The target is the restriction endonuclease type IV Mrr domain-containing protein from Archangiaceae.

Target sequence: MTDEGRSGEYQRRVLALDHSGLLALWGHLRAGVSPPDWPGGVLLEFLILRAFQLEGAEVTWPYRVYQAGVLLEQIDGIIYFDGVSCLVESKDVTRPVDAIAIVKLKSQLLRRPRTTMGAVFNTGRFSATALSLARMLPPPDVFLWEGAEIDFALQGQRLLEGMRRKLRHAVETGFADLNLVEGRNAR

Starting minibinder sequence: SSEELSSMSREELEELFRELHERLLRRGFEIQLQGIDDDDEAPREKVNRIAKKAIEVYKEIYR

Backbone model:
């Protein structure tokens, strides 16, 4: 079975879900238990992109770029909202997400119009270097989402609102460091 | 070294940062094109070293 065939199957599964169905899947992921129909590490990618879609974003997923039959890039997906284009990567791994993941995404952004942003959704931890790289170093074009932020946004269907807030903050301060659950949200 | 950085002019620090930042992005292109796994220890360690230096230089510019 090909990756494209397997990806299409997972996409179809989440397309059948509404908000409450996605929350049930999120609950399994938070508990560290993959549902029987989902291989470990695959669920988050489709869950996040479907949640954006349910909130009204246009989503291209999976996103692969080929040149002369050769796979050039593979990204979980792209979301479009409010004239914004954002490359989306999801991580559900036991080790901390390190600087290499941020650098790869930033290099992919260089091949896109300057208004293209990136986001990394990570249920685990980011290394200190990855946090500093994304949050602090210019340009502020990669937004990190930690597990608590993901939970907050999924529970209230606030993914697009969260992206708008992170983007506005980055414009106003020059830093991509807004954390939705440490800011003015309910605490 | 932080002693070496603290003795540099702002212009020297900005040039060093530009160089390190360009090296990071070039490395990112190579990693992407070669299909290198994020978990591959040697590439990960090299990127971390360059990234840590770039962060250190950037902080010094802010100082």

All structures and outcomes here are computed predictions, untested by experiment.

## Mutant 1

Leu24His + Phe29Ser + Asp38His + Asn48Glu greatly reduces predicted binding. In the starting binder, Leu24 and Phe29 cover target Val103 and Leu110, Asp38 pairs with target Lys91 and Lys104, and Asn48 hydrogen-bonds to target Asp98. The mutant has no reliable pose, plausibly because it gives up hydrophobic packing and charge matching together.

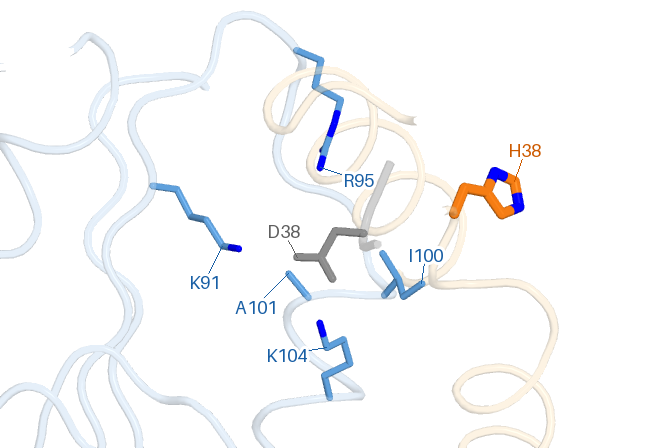
Asp38His, overlaid on the earlier pose near target Lys91 and Lys104, with the old side chain gray, the new one orange and target residues blue. Dashes in these pictures mark polar contacts in a single prediction; the discussion ignores those that don't recur across predictions.

## Mutant 2

Phe17Leu + Ile31Trp is a much poorer predicted binder than the incumbent, still the starting design. Both sit on binder helix 2. The smaller Leu17 hardly reaches target Leu137, while Trp31 keeps contact with target Ile100 but loses Lys104. The bulky indole may fit badly here, though neither mutation is tested alone.

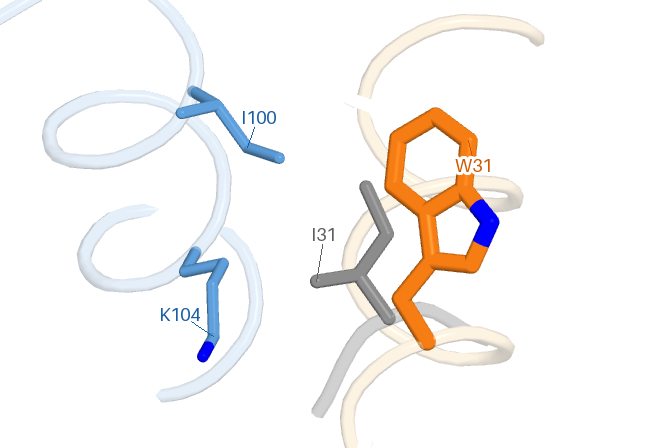
Ile31Trp beside target Ile100 and Lys104.

## Mutant 3

For Phe29Arg + Gln32Leu, the predicted effect is strongly negative. Binder Phe29 normally lies against target Ser107, Leu110 and Arg111, and Gln32 hydrogen-bonds to target Gln108. The new contacts are uncertain, but replacing an aromatic ring with a positive charge near target Arg111 could cause repulsion.

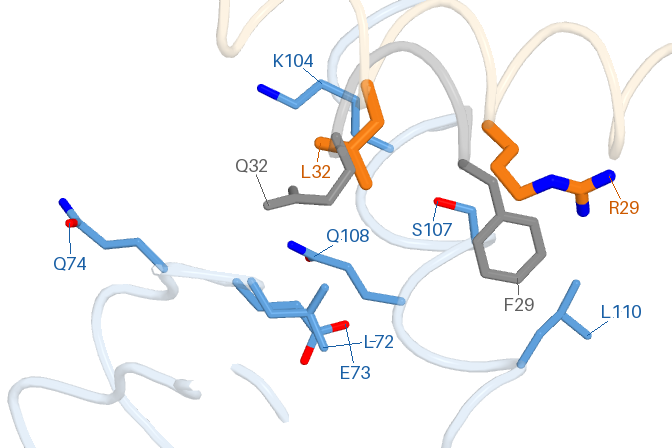
Gln32Leu and Phe29Arg, overlaid on the earlier pose near target Ser107, Gln108 and Leu110.

## Mutant 4

With Gly28Ala + Phe29Arg + Ile31Ala + Gln32Leu, predicted binding is sharply reduced. This repeats the previous pair, adds a methyl at binder position 28 and trims the side chain resting on target Ile100 and Lys104. No dependable complex emerges, so the alanines do not rescue the pair.

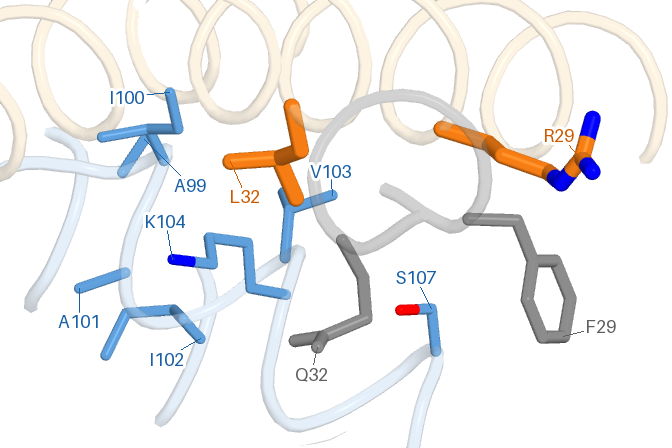
Gln32Leu and Phe29Arg, overlaid on the earlier pose with target Ile100, Val103, Lys104 and Ser107.

## Mutant 5

Ser9Thr + Phe29Arg + Asp39Ser + Lys52Glu makes a far poorer predicted binder. In the incumbent, Ser9 has no lasting target contact, Asp39 forms a salt bridge with target Arg95, and Lys52 leans on target Thr129. The mutant cannot be placed reliably. The recurring Phe29Arg is a suspect, although removing the loop's acid may contribute.

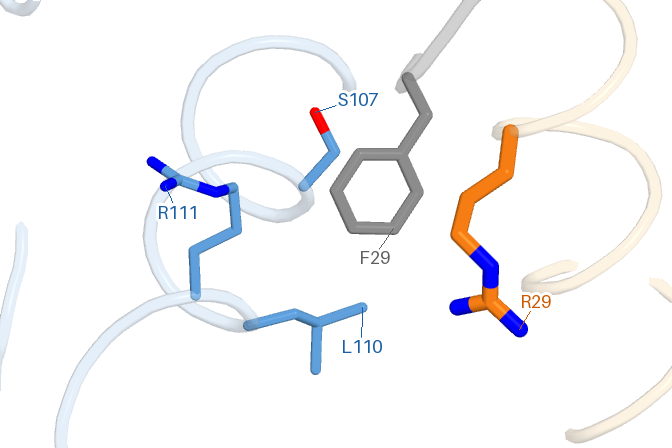
Phe29Arg, overlaid on the earlier pose near target Ser107, Leu110 and Arg111.

## Mutant 6

Leu24Phe + Tyr58Arg has a large negative predicted effect. Binder Leu24 ordinarily meets target Val103, while Tyr58, on helix 3, covers target Leu137 and Pro138. With no trustworthy pose, explanations are tentative: phenylalanine may crowd the first site, and arginine may suit the nonpolar second site poorly.

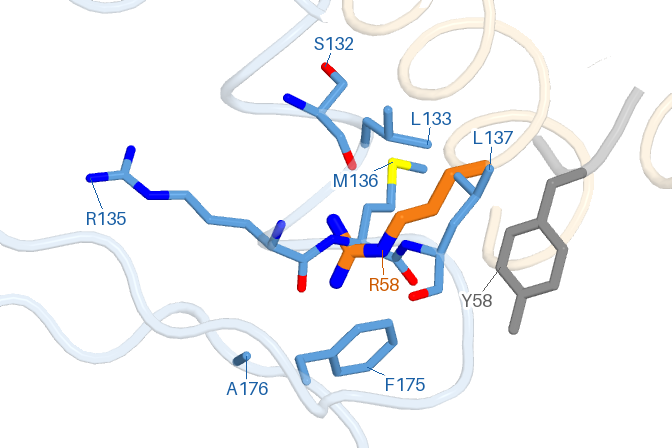
Tyr58Arg, overlaid on the earlier pose near target Met136 and Leu137.

## Mutant 7

Asp37Pro + Pro43Ala improves predicted binding. Both positions only graze target Ile100, before and after, but binder Ile36 gains a backbone hydrogen bond to target Lys104. Proline restricts the backbone and alanine favors helices, so the pair may settle the loop and the start of helix 3 into a better shape. This mutant becomes the incumbent.

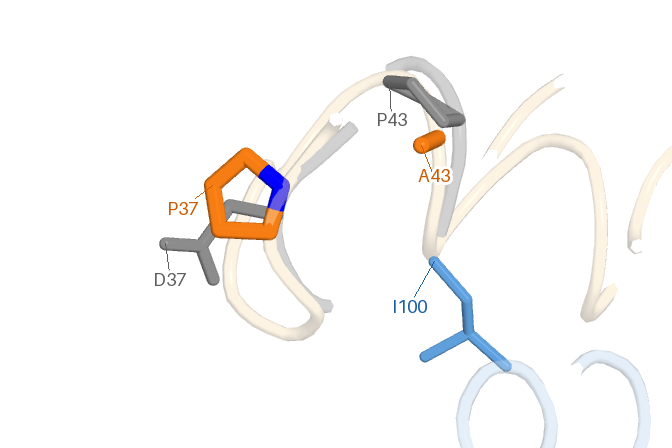
Pro43Ala and Asp37Pro with target Ile100.

## Mutant 8

Leu33Ala + Lys59Arg leaves predicted binding essentially unchanged. Ala33 gives up a marginal contact with target Leu72. Arg59 stays against target Met136 and adds a hydrogen bond to Ser132, and binder Leu25 gains a backbone hydrogen bond to target Ser107. Losses may offset this: the binder loop sheds its Ile36 bond and the contact of Asp38 with target Ala101. Neither mutation is kept.

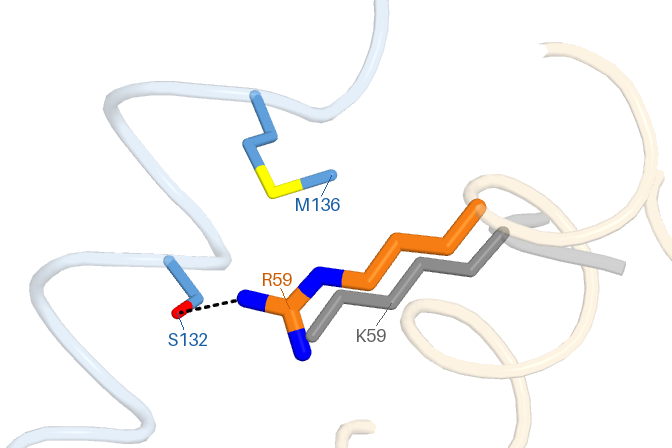
Lys59Arg beside target Ser132 and Met136.

## Mutant 9

The predicted effect of Gly28Ala + Ile31Leu + Leu33Ala + Ala54Val is about neutral. Ala28 fills space against target Val103 and Lys104, whereas Leu31 holds target Ile100 but releases Lys104. Ala33 and Val54 remain peripheral. Binder Phe17, Arg44 and Val47 each lose some packing, suggesting that contact is merely redistributed. The incumbent stays.

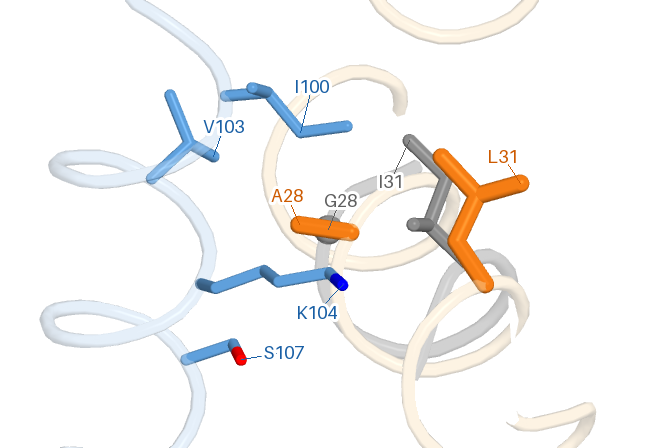
Gly28Ala and Ile31Leu with target Ile100, Val103, Lys104 and Ser107.

## Mutant 10

Phe29Arg + Gln32Leu, now made in the current incumbent, greatly reduces predicted binding. Here binder Phe29 only brushes target Ser107 and Arg111, while Gln32 hydrogen-bonds to target Gln108 and the Leu72 backbone. The mutant again lacks a credible pose, so the revised loop does not make this pair tolerable.

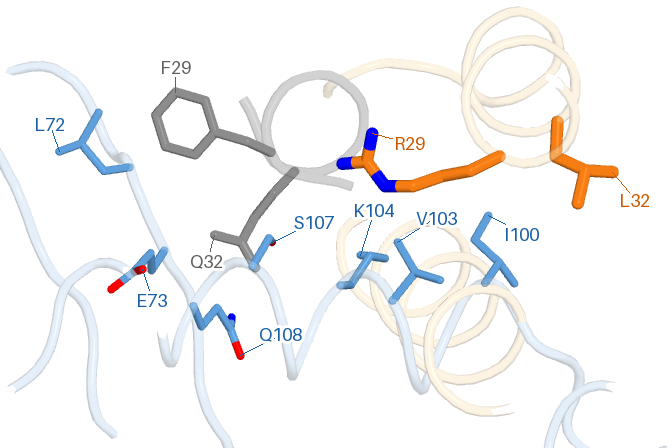
Gln32Leu and Phe29Arg, overlaid on the earlier pose near target Leu72, Ser107 and Gln108.

## Mutant 11

Glu41Asp + Arg44Val + Lys52Leu + Tyr58Glu is a much poorer predicted binder. Asp41 preserves a salt bridge to target Arg95, and Leu52 gains packing on target Thr129. However, Val44 cannot pair with the charge of target Asp98, and Glu58 loses target Leu137 and Pro138. Binder Phe17 and Ile55 also leave Leu137. These losses probably outweigh the gains.

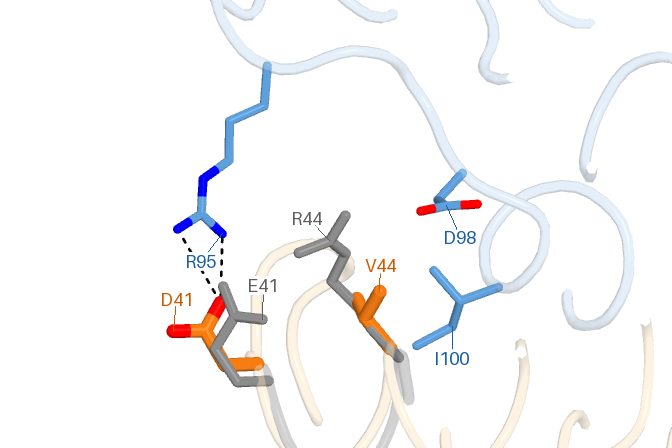
Arg44Val and Glu41Asp with target Arg95, Asp98 and Ile100.

## Mutant 12

With Gly28Tyr + Pro37Ile + Ile55Thr + Tyr58Ile, the predicted effect is strongly negative. Incumbent Ile55 and Tyr58 both cover target Leu137, and Gly28 sits close to the target helix bearing Val103. The new arrangement is uncertain. Crowding at 28, loss of the loop proline and thinner nonpolar cover could all contribute.

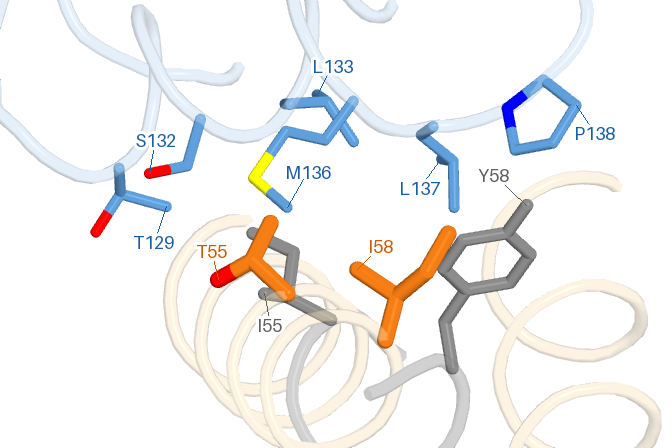
Ile55Thr and Tyr58Ile with target Ser132, Met136, Leu137 and Pro138.

## Mutant 13

Leu24Met + Gly28Tyr + Ile31Gln + Lys52Ser reduces predicted binding severely. In the incumbent, Leu24 touches target Val103 and Leu133, and Ile31 touches target Ile100 and Lys104. No reliable pose shows what replaces these contacts. Tyrosine again features at 28, suggesting, without isolating the cause, that a ring has little room there.

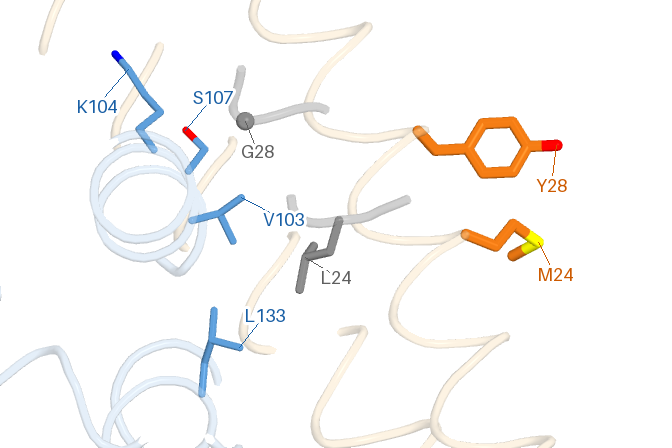
Gly28Tyr and Leu24Met, overlaid on the earlier pose near target Val103, Lys104 and Leu133.

## Mutant 14

Ala51Glu + Ala54Gly gives a far poorer predicted binder. These helix 3 alanines make only light contact, Ala51 with target Ala99, Thr129 and Leu133, and Ala54 with target Leu137. The mutant's placement is unresolved. Glutamate may force a charge into a tight, largely nonpolar space, and glycine may weaken the helix.

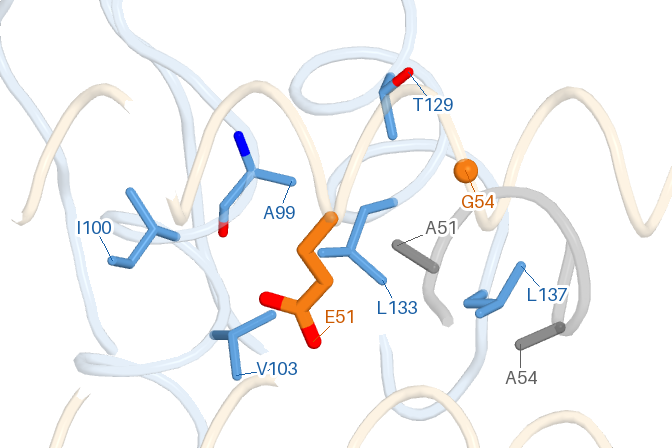
Ala51Glu and Ala54Gly, overlaid on the earlier pose near target Ala99, Leu133 and Leu137.

## Mutant 15

For His21Met + Ile31Tyr + Asp38Trp + Val47Met, predicted binding is greatly reduced. Met21 only skims the target, Tyr31 loses target Lys104, and Met47 loses target Ala99. Trp38 lies against target Ile100 and Lys104 but forfeits the salt bridges to Lys91 and Lys104. That loss and another large ring at 31 are plausible causes.

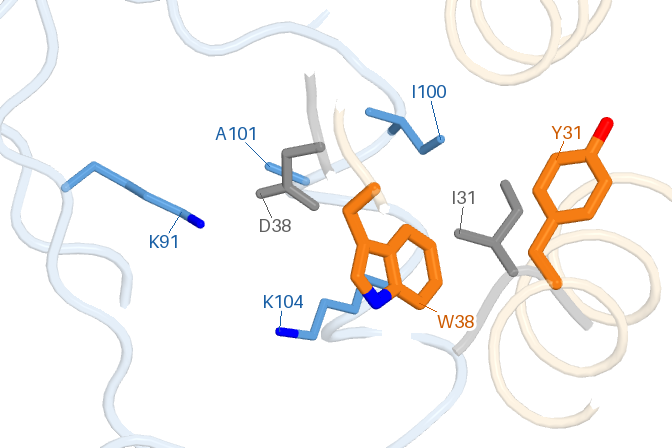
Asp38Trp and Ile31Tyr with target Lys91, Ile100 and Lys104.

## Mutant 16

Phe17Leu + Ile31Ala + Gln32Leu + Leu33Ala is a better predicted binder and becomes the incumbent. Leu32 trades glutamine's hydrogen bonds for packing against target Lys104 and Gln108, while Ala31 retains target Lys104 but loses Ile100. Leu17 and Ala33 make little or no contact, and binder Arg44 and Ile55 lose some packing.

The contacts do not readily explain the gain, though leucine may suit the hydrocarbon stem of target Lys104. Since Phe17Leu and Gln32Leu are tolerated here, their earlier partners, Ile31Trp and Phe29Arg, become the likelier culprits in mutants 2 and 3.

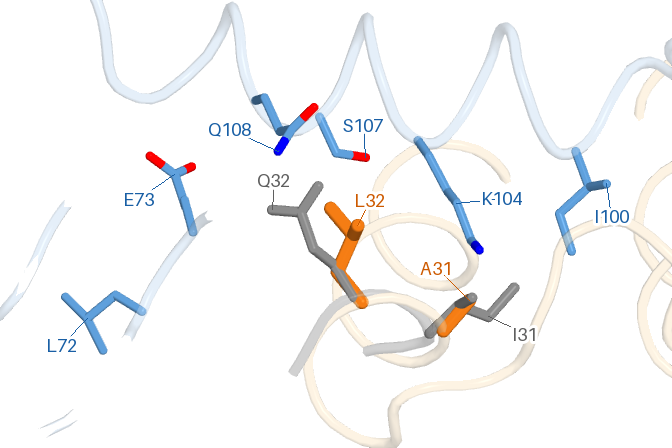
Gln32Leu and Ile31Ala with target Ile100, Lys104 and Gln108.

## Mutant 17

Glu41Arg + Ala51Leu has a large negative predicted effect. Incumbent Glu41 pairs with target Arg95, and Ala51 sits near target Ala99, Thr129 and Leu133. No convincing complex is modelled. Charge reversal could turn attraction into repulsion, and leucine, like glutamate earlier, may be too large for position 51.

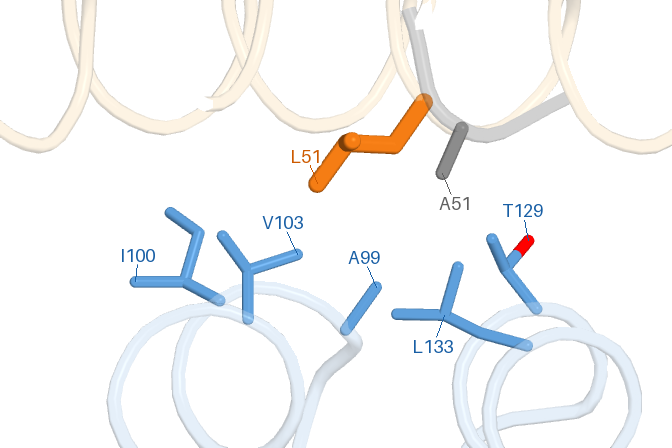
Ala51Leu, overlaid on the earlier pose near target Ala99, Thr129 and Leu133.

## What the target favors

The best design is mutant 16, a far better predicted binder than the start. It carries Phe17Leu + Ile31Ala + Gln32Leu + Leu33Ala + Asp37Pro + Pro43Ala.

Final sequence: SSEELSSMSREELEELLRELHERLLRRGFEALAQGIPDDDEAAREKVNRIAKKAIEVYKEIYR

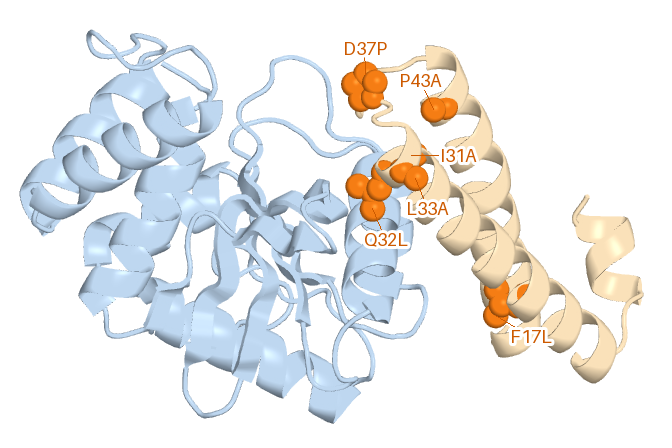
The final complex, with the target pale blue, the binder pale orange and side chains that differ from the start as orange spheres.

The predictions favor a nonpolar face on binder helix 2, with Leu24, Leu25, Phe29, Ala31 and Leu32 along the target helix from Val103 to Leu110. On helix 3, they favor a compact hydrophobe at Val47, against target Ala99, Ile100 and Val103, and an aromatic ring at Tyr58, over target Met136 to Pro138.

Polar partners complete the modelled interface: acidic Asp38 for target Lys91 and Lys104, acidic Glu41 for target Arg95, and basic Arg44 with hydrogen-bonding Asn48 for target Asp98. Binder Pro37 and Ala43 together appear to support the backbone bond from Ile36 to target Lys104.

The predictions disfavor large side chains at binder positions 28 and 51, aromatics at 31, polar or charged replacements at 29 and 58, and loss of the charges at 38, 41 and 44. Because every mutant combines several mutations, each of these preferences remains an inference.